User: What is the target, and where does the binder sit on it?

Target sequence: MEKLTVIIPSKDESHNMEGVLESVKWADEILVVDSFSSDDTVAISRKYTDRILEHEYENSAAQKNWAIPQALHDWILLVDADERVTPELKDEIQQVLSGSPEHEGYWIKRENHFMGKRVKYGGMVGDKVIRLFTKSARYEDRKVHAEVIINGSVGELGGKLKHNSYKDLGHYIGKINRYSRWSAMDKNGSTGYIGFFHVIIKPGFKFFQFYILKRGFLDGFVGLVLASLSAYTILLRYIQMWELRRTKGNS

Starting nanobody: QVQLQESGGGLVQPGGSLRLSCAASGFTFSSYIMSWVRQAPGEGREWVSDISPKGEITFYADSVKGRFTIARDNVKNTLYLLMDSLKSDDTAVYYCARINLDLDPFYDDPYEHWGQGTQVTVSS

Co-folded model of the target and the binder:
């Protein structure tokens, strides 16, 4: 039977830590890699494991690549703090590791949850990630959507990770504010005069795309909220761009 | 392959000035939003400033607005932070960071690569 290290990268995830740690307490090792959290993240983690390492965050892939060699065991399950290992996924992982694993890595599907409900439609439908793999694997040197590189065959598990990035509305709006600001900075060079098209039509189309075309309405109230927040992100991009253009010469 | 190297830190008196530099290599510098982030001893990292790829748009944290100036030279692939009117609260290690805009703000940290950092100490 192969032994398993679960690696959990964390930064200010106190609201998530008990949940993720409970979902993996069956593992042979739990390795928490904390990026100097200022909340109760580390204190909560100590209730489940003595293996808590602190490491300055560079990016998601770099943090994970630093963490993998620190594992005690040859098999790694990488679980983000806002994820949960389902009982079905646990049983399936234990089954794979009880024999001779057929593959060097395994795809695992994620179910997205928002405001406590599974999101089935719109732009936040779940995805598939490689999260069970041998200790020799490393993430590619890319930042967004970096995948772990498996030298060998890759299988797929039927069990799922539950994924909930929603802490509360204030935190979520804060993320939207940051993203829309960076989006404004990125698109400023390719955007002409900012007018009705940018502040009415583009946000309206984003809402229509999310809510109608991608059937977000079938998620009920949560679908309406997500469609509205998606449109708001586009609106905020162009309002921030307009505001910055008007104040640029002030200094 | 991506490499960021900060320099220009040091010890200054309150009210003094410093100019930090960050030499970038291994990527097309002019295509990226760049940031300065700082970390005081025992604290988490704190965002300081952002600058757009062409340098025409800047943002500042409230704690440094009016005192710090971010700039970039896309010919020399260098990011700058001009710090004036320094206070003891500005004591930290300063990092330059590259922002990746293919981010999903709900899942990933936008700061995809960091330098080694340069220490700024403002003696009280």

Expert: The target is a bacterial family 2 glycosyl transferase. The site centres on a helix bearing Tyr179, Arg181, Trp182 and Met185, which the nanobody meets mainly through its CDR2 and CDR3 loops. Numbering runs sequentially along each chain, without an antibody scheme. All structures and outcomes here are computed predictions, not laboratory measurements.

User: Call the best design at each point the parent sequence. What do the binder swaps Asp50→Lys and Ile57→Val do?

Expert: Together they are predicted to weaken binding greatly. In the parent's CDR2, Asp50 forms a salt bridge with target Arg181 and a hydrogen bond to Trp182, while Ile57 rests against target Met185, Asn188 and Leu244. The candidate has no reliable pose. Lysine plausibly repels Arg181, though the shorter valine may also contribute.

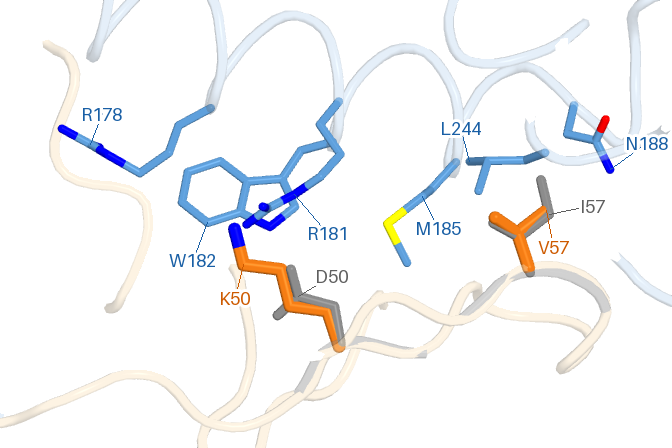
Asp50→Lys and Ile57→Val are overlaid on the parent's pose, old side chains gray and new ones orange, with target Arg181, Trp182, Met185 and Leu244 in blue. Throughout, dashed lines are the polar contacts of just the one model drawn; only those that persist from model to model count as bonds in the text.

User: What about Asp50→Gly with Thr58→Val?

Expert: This pair is predicted to diminish binding. Glycine has no side chain to pair with target Arg181, and binder Thr58 has no consistent contact to lose. The missing salt bridge is the likelier cause, but the candidate cannot be placed with confidence.

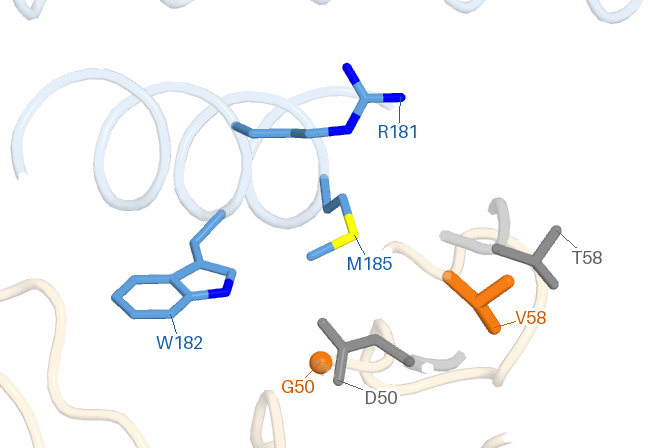
Asp50→Gly and Thr58→Val appear with target Arg181, Trp182 and Met185.

User: And Lys54→Tyr with Pro110→Trp?

Expert: These swaps are predicted to weaken binding. Lys54 in CDR2 only grazes target Gly189, whereas Pro110 in CDR3 lies against target Trp182. A bulky tryptophan might crowd that spot, although there is no trustworthy pose to confirm it.

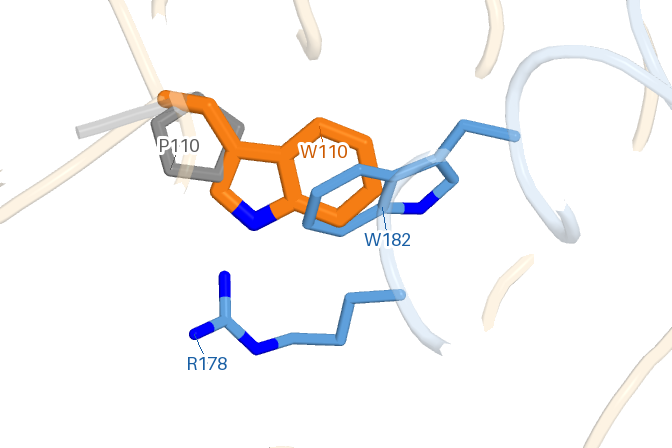
Pro110→Trp is overlaid on the parent's pose beside target Arg178 and Trp182.

User: How do Tyr107→His and Asp108→Gln fare?

Expert: Predicted binding is essentially unchanged, so the parent sequence stays. In CDR3, Tyr107 brushes target Met124 and Asp108 brushes target His145. The pose shifts, and both replacements lightly touch target Lys175, apparently trading one set of marginal contacts for another.

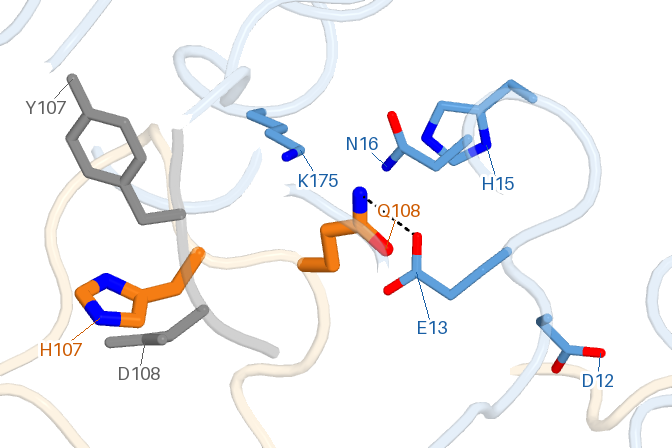
Tyr107→His and Asp108→Gln are shown with target Asp12, Glu13, His15 and Lys175, the parent superimposed on the new pose.

User: What does Pro110→Gly do alone?

Expert: It is predicted to strengthen binding, and this candidate becomes the parent sequence. Proline's packing against target Trp182 gives way to a backbone hydrogen bond with Tyr179. The pose shifts, adding a hydrogen bond from binder Gln1 to target Glu58, while binder Val2 and Tyr107 settle against target Lys143 and Asn112, respectively. A small, flexible residue probably lets CDR3 fit the helix better.

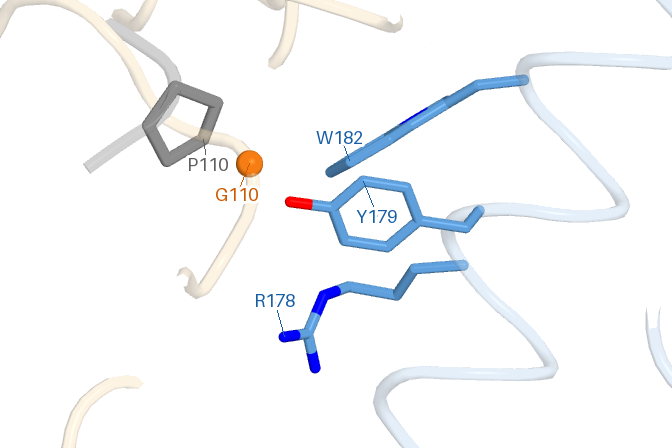
Pro110→Gly appears with target Arg178, Tyr179 and Trp182.

User: What happens with Asp50→Trp and Asp108→Tyr?

Expert: The combination is predicted to diminish binding sharply. In the parent, Asp50 holds target Arg181 and Trp182, and the backbone of Asp108 hydrogen-bonds to target Tyr179. No dependable pose emerges. Every candidate lacking Asp50 fares worse, which suggests its acid group matters, although each carries a second swap.

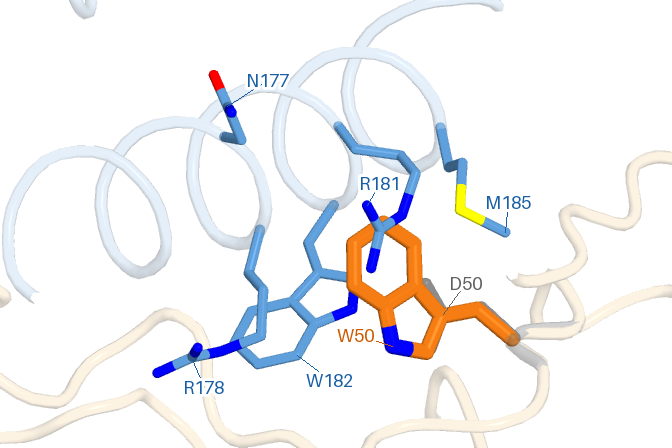
Asp50→Trp is overlaid on the parent's pose near target Arg178, Arg181, Trp182 and Met185.

User: How about Ile99→Val with Asp102→Lys?

Expert: These CDR3 swaps are predicted to boost binding, and both are carried forward. Valine leans on target Trp182 as isoleucine does, and neither residue at binder position 102 has a stable contact. Elsewhere, binder Asn100 gains packing against target Val144, and binder His113 a hydrogen bond to target Asn59. Binder Val2, Phe59 and Phe106 lose their respective contacts with target Lys143, Leu244 and Tyr172. The loop may be adjusting, but neither swap can be credited alone.

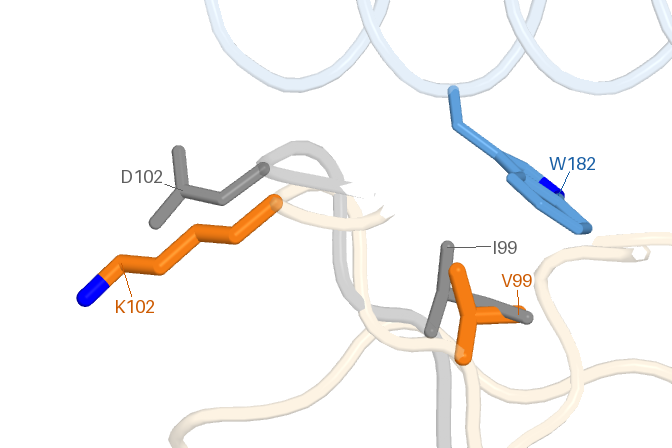
Ile99→Val and Asp102→Lys are shown with target Trp182.

User: And Asp109→Leu?

Expert: That swap is predicted to weaken binding. Asp109 in CDR3 makes a backbone hydrogen bond to target Arg178, while leucine finds no lasting partner. Binder Phe59 regains target Leu244, but other losses include the backbone bond from binder Asp108 to target Tyr179. Aspartate may help hold the loop in shape.

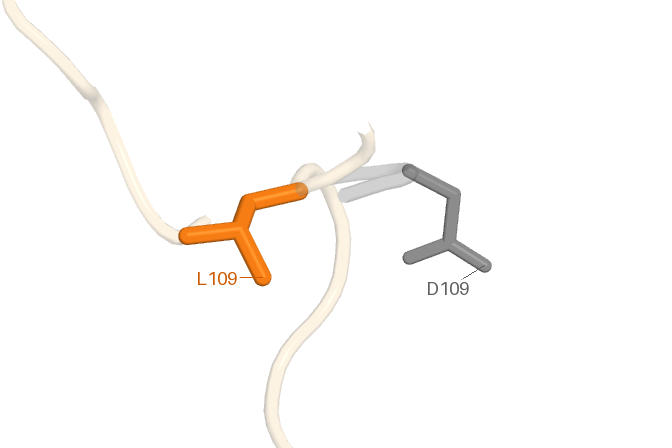
Asp109→Leu is shown with the parent superimposed on the new pose and no target residue near enough to draw.

User: What about Ser35→Gly, in CDR1?

Expert: It is predicted to diminish binding severely. Serine just reaches target Trp182, glycine makes no regular contact, and binder Asn100 loses its packing against target Val144. These small changes do not explain so large an effect.

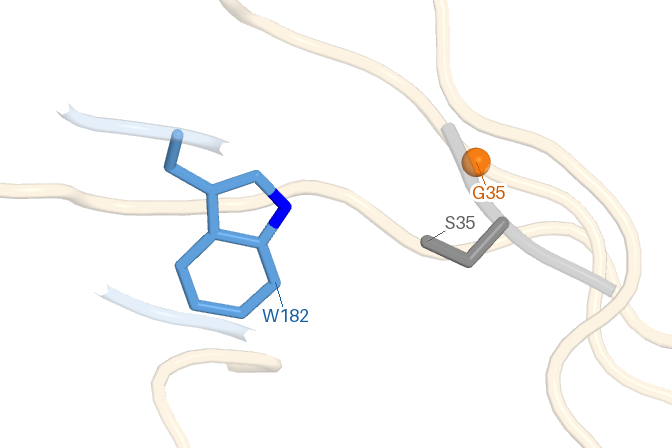
Ser35→Gly appears with target Trp182.

User: How does Glu112→Met compare with the parent sequence?

Expert: Methionine here is predicted to weaken binding. Glu112 in CDR3 skims target Tyr57, Glu58, Asn59, Lys143 and Val144, whereas methionine packs against Val144. Binder Phe59 picks up target Leu244, and binder Leu101 loses target Ser183. Giving up a negative charge near target Lys143 may cost more than the packing returns.

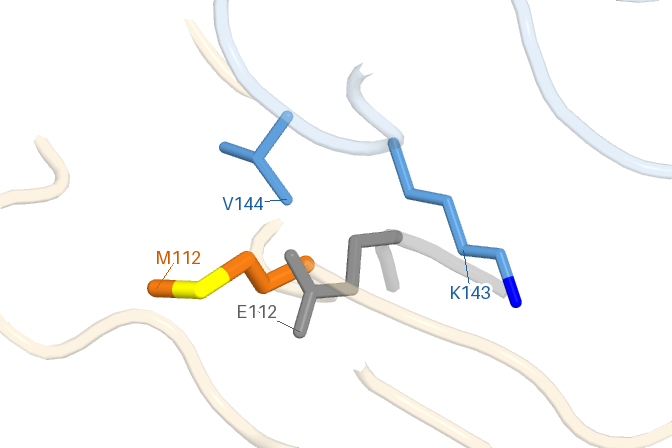
Glu112→Met is shown beside target Lys143 and Val144.

User: What does Pro53→Val do?

Expert: It is predicted to strengthen binding and joins the parent sequence. Neither residue at this CDR2 position keeps contact with the target. Binder Phe59 gains target Leu244 and binder Leu101 loses target Ser183, but the same exchange accompanies Glu112→Met, so the contacts leave the gain unexplained. Removing proline's backbone constraint may relax CDR2.

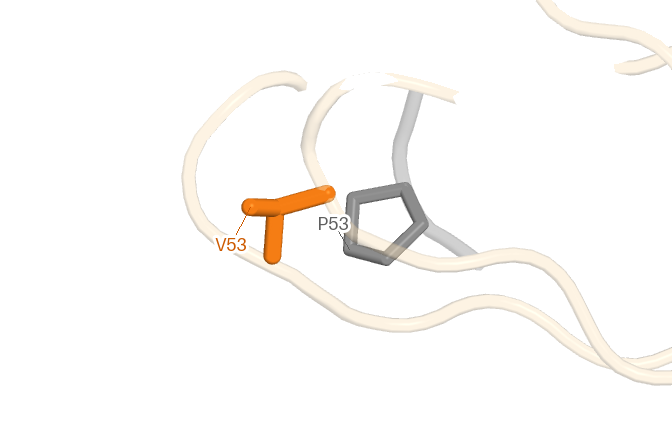
Pro53→Val is shown with no target residue close enough to draw.

User: And Asn100→Gln with Tyr107→His?

Expert: This CDR3 pair is predicted to diminish binding. Binder position 100 touches the target only lightly either way. Tyr107 hydrogen-bonds to target Asn112 and packs against it and His163. Histidine keeps the His163 contact but bonds instead to target Arg110 and Lys175. The pose shifts, and despite new packing by binder Leu101 and Leu103, binder Pro105 and Asp108 lose backbone bonds to the helix. That may be the cost, though neither swap is isolated.

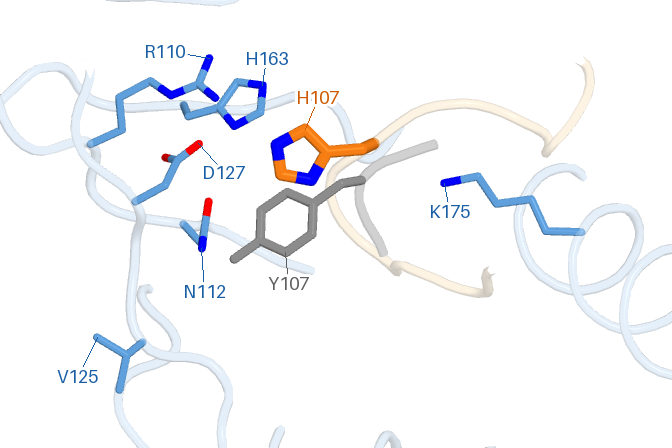
Tyr107→His appears among target Arg110, Asn112, His163 and Lys175.

User: What about Glu112→Asp?

Expert: It is predicted to leave binding about the same and is not kept. Glutamate grazes target Glu58, Asn59, Lys143 and Val144, while aspartate rests on Val144. Methionine makes that contact too yet fares worse, so the negative charge seems to be what counts.

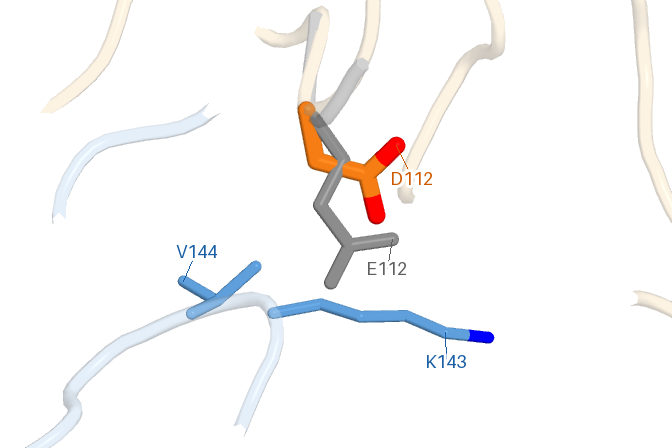
Glu112→Asp is shown beside target Lys143 and Val144.

User: How do Phe106→Leu and Tyr111→Gln fare?

Expert: They are predicted to weaken binding greatly. In CDR3, Phe106 nestles among target Asn112, Phe114, Val119, Met124 and Leu226, with a backbone bond to Ser165. Leucine instead meets target Tyr172 and Phe210. Tyr111 lies against target Arg178 and Trp182, and glutamine retains only Trp182. Binder Pro105 and Asp109 also lose backbone bonds. The aromatic rings probably fill these surfaces better, but their separate contributions are unknown.

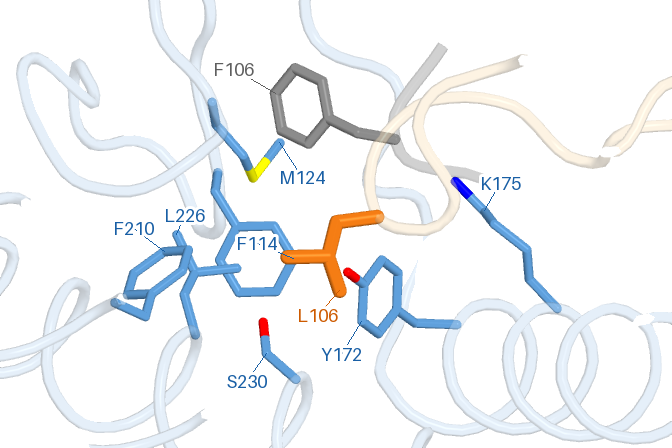
Phe106→Leu appears with target Phe114, Met124, Tyr172, Phe210 and Leu226.

User: Which design ranks highest overall?

Expert: It carries Pro53→Val, Ile99→Val, Asp102→Lys and Pro110→Gly. Together these are predicted to strengthen binding greatly over the start, with moderate confidence in the modelled interface.

Its sequence: QVQLQESGGGLVQPGGSLRLSCAASGFTFSSYIMSWVRQAPGEGREWVSDISVKGEITFYADSVKGRFTIARDNVKNTLYLLMDSLKSDDTAVYYCARVNLKLDPFYDDGYEHWGQGTQVTVSS

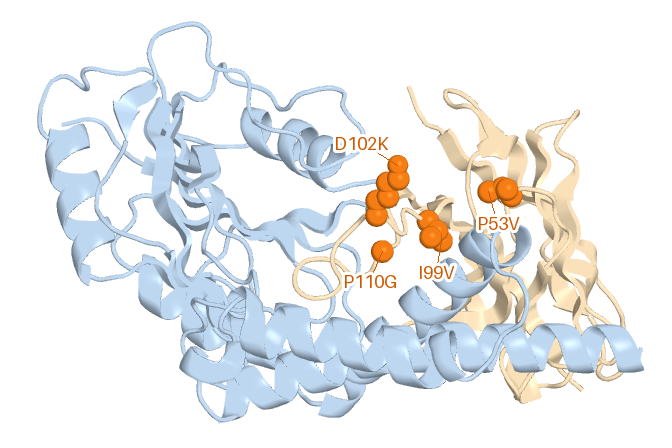
The whole complex shows the target in pale blue and the binder in pale orange, with side chains that differ from the start as orange spheres.

User: What does this target want from a binder?

Expert: The predictions favor an aspartate at binder position 50, paired with target Arg181 and Trp182. Around it, hydrophobic binder residues Ile33, Trp47, Ile57, Phe59, Val99 and Leu101 cover the helix at Arg181, Trp182 and Met185. In CDR3, they favor aromatic side chains at 106, for the largely hydrophobic pocket around target Phe114, and at 111, against target Arg178 and Trp182. Glycine at binder position 110 and aspartate at 109 appear to support backbone bonding to the helix.

They also favor serine at binder position 35, valine at 53 and either acid at 112, despite little direct contact. They count against replacing Asp50, removing both aromatic rings together, putting hydrophobic side chains at 109 or 112 and, less certainly, adding bulk at 110.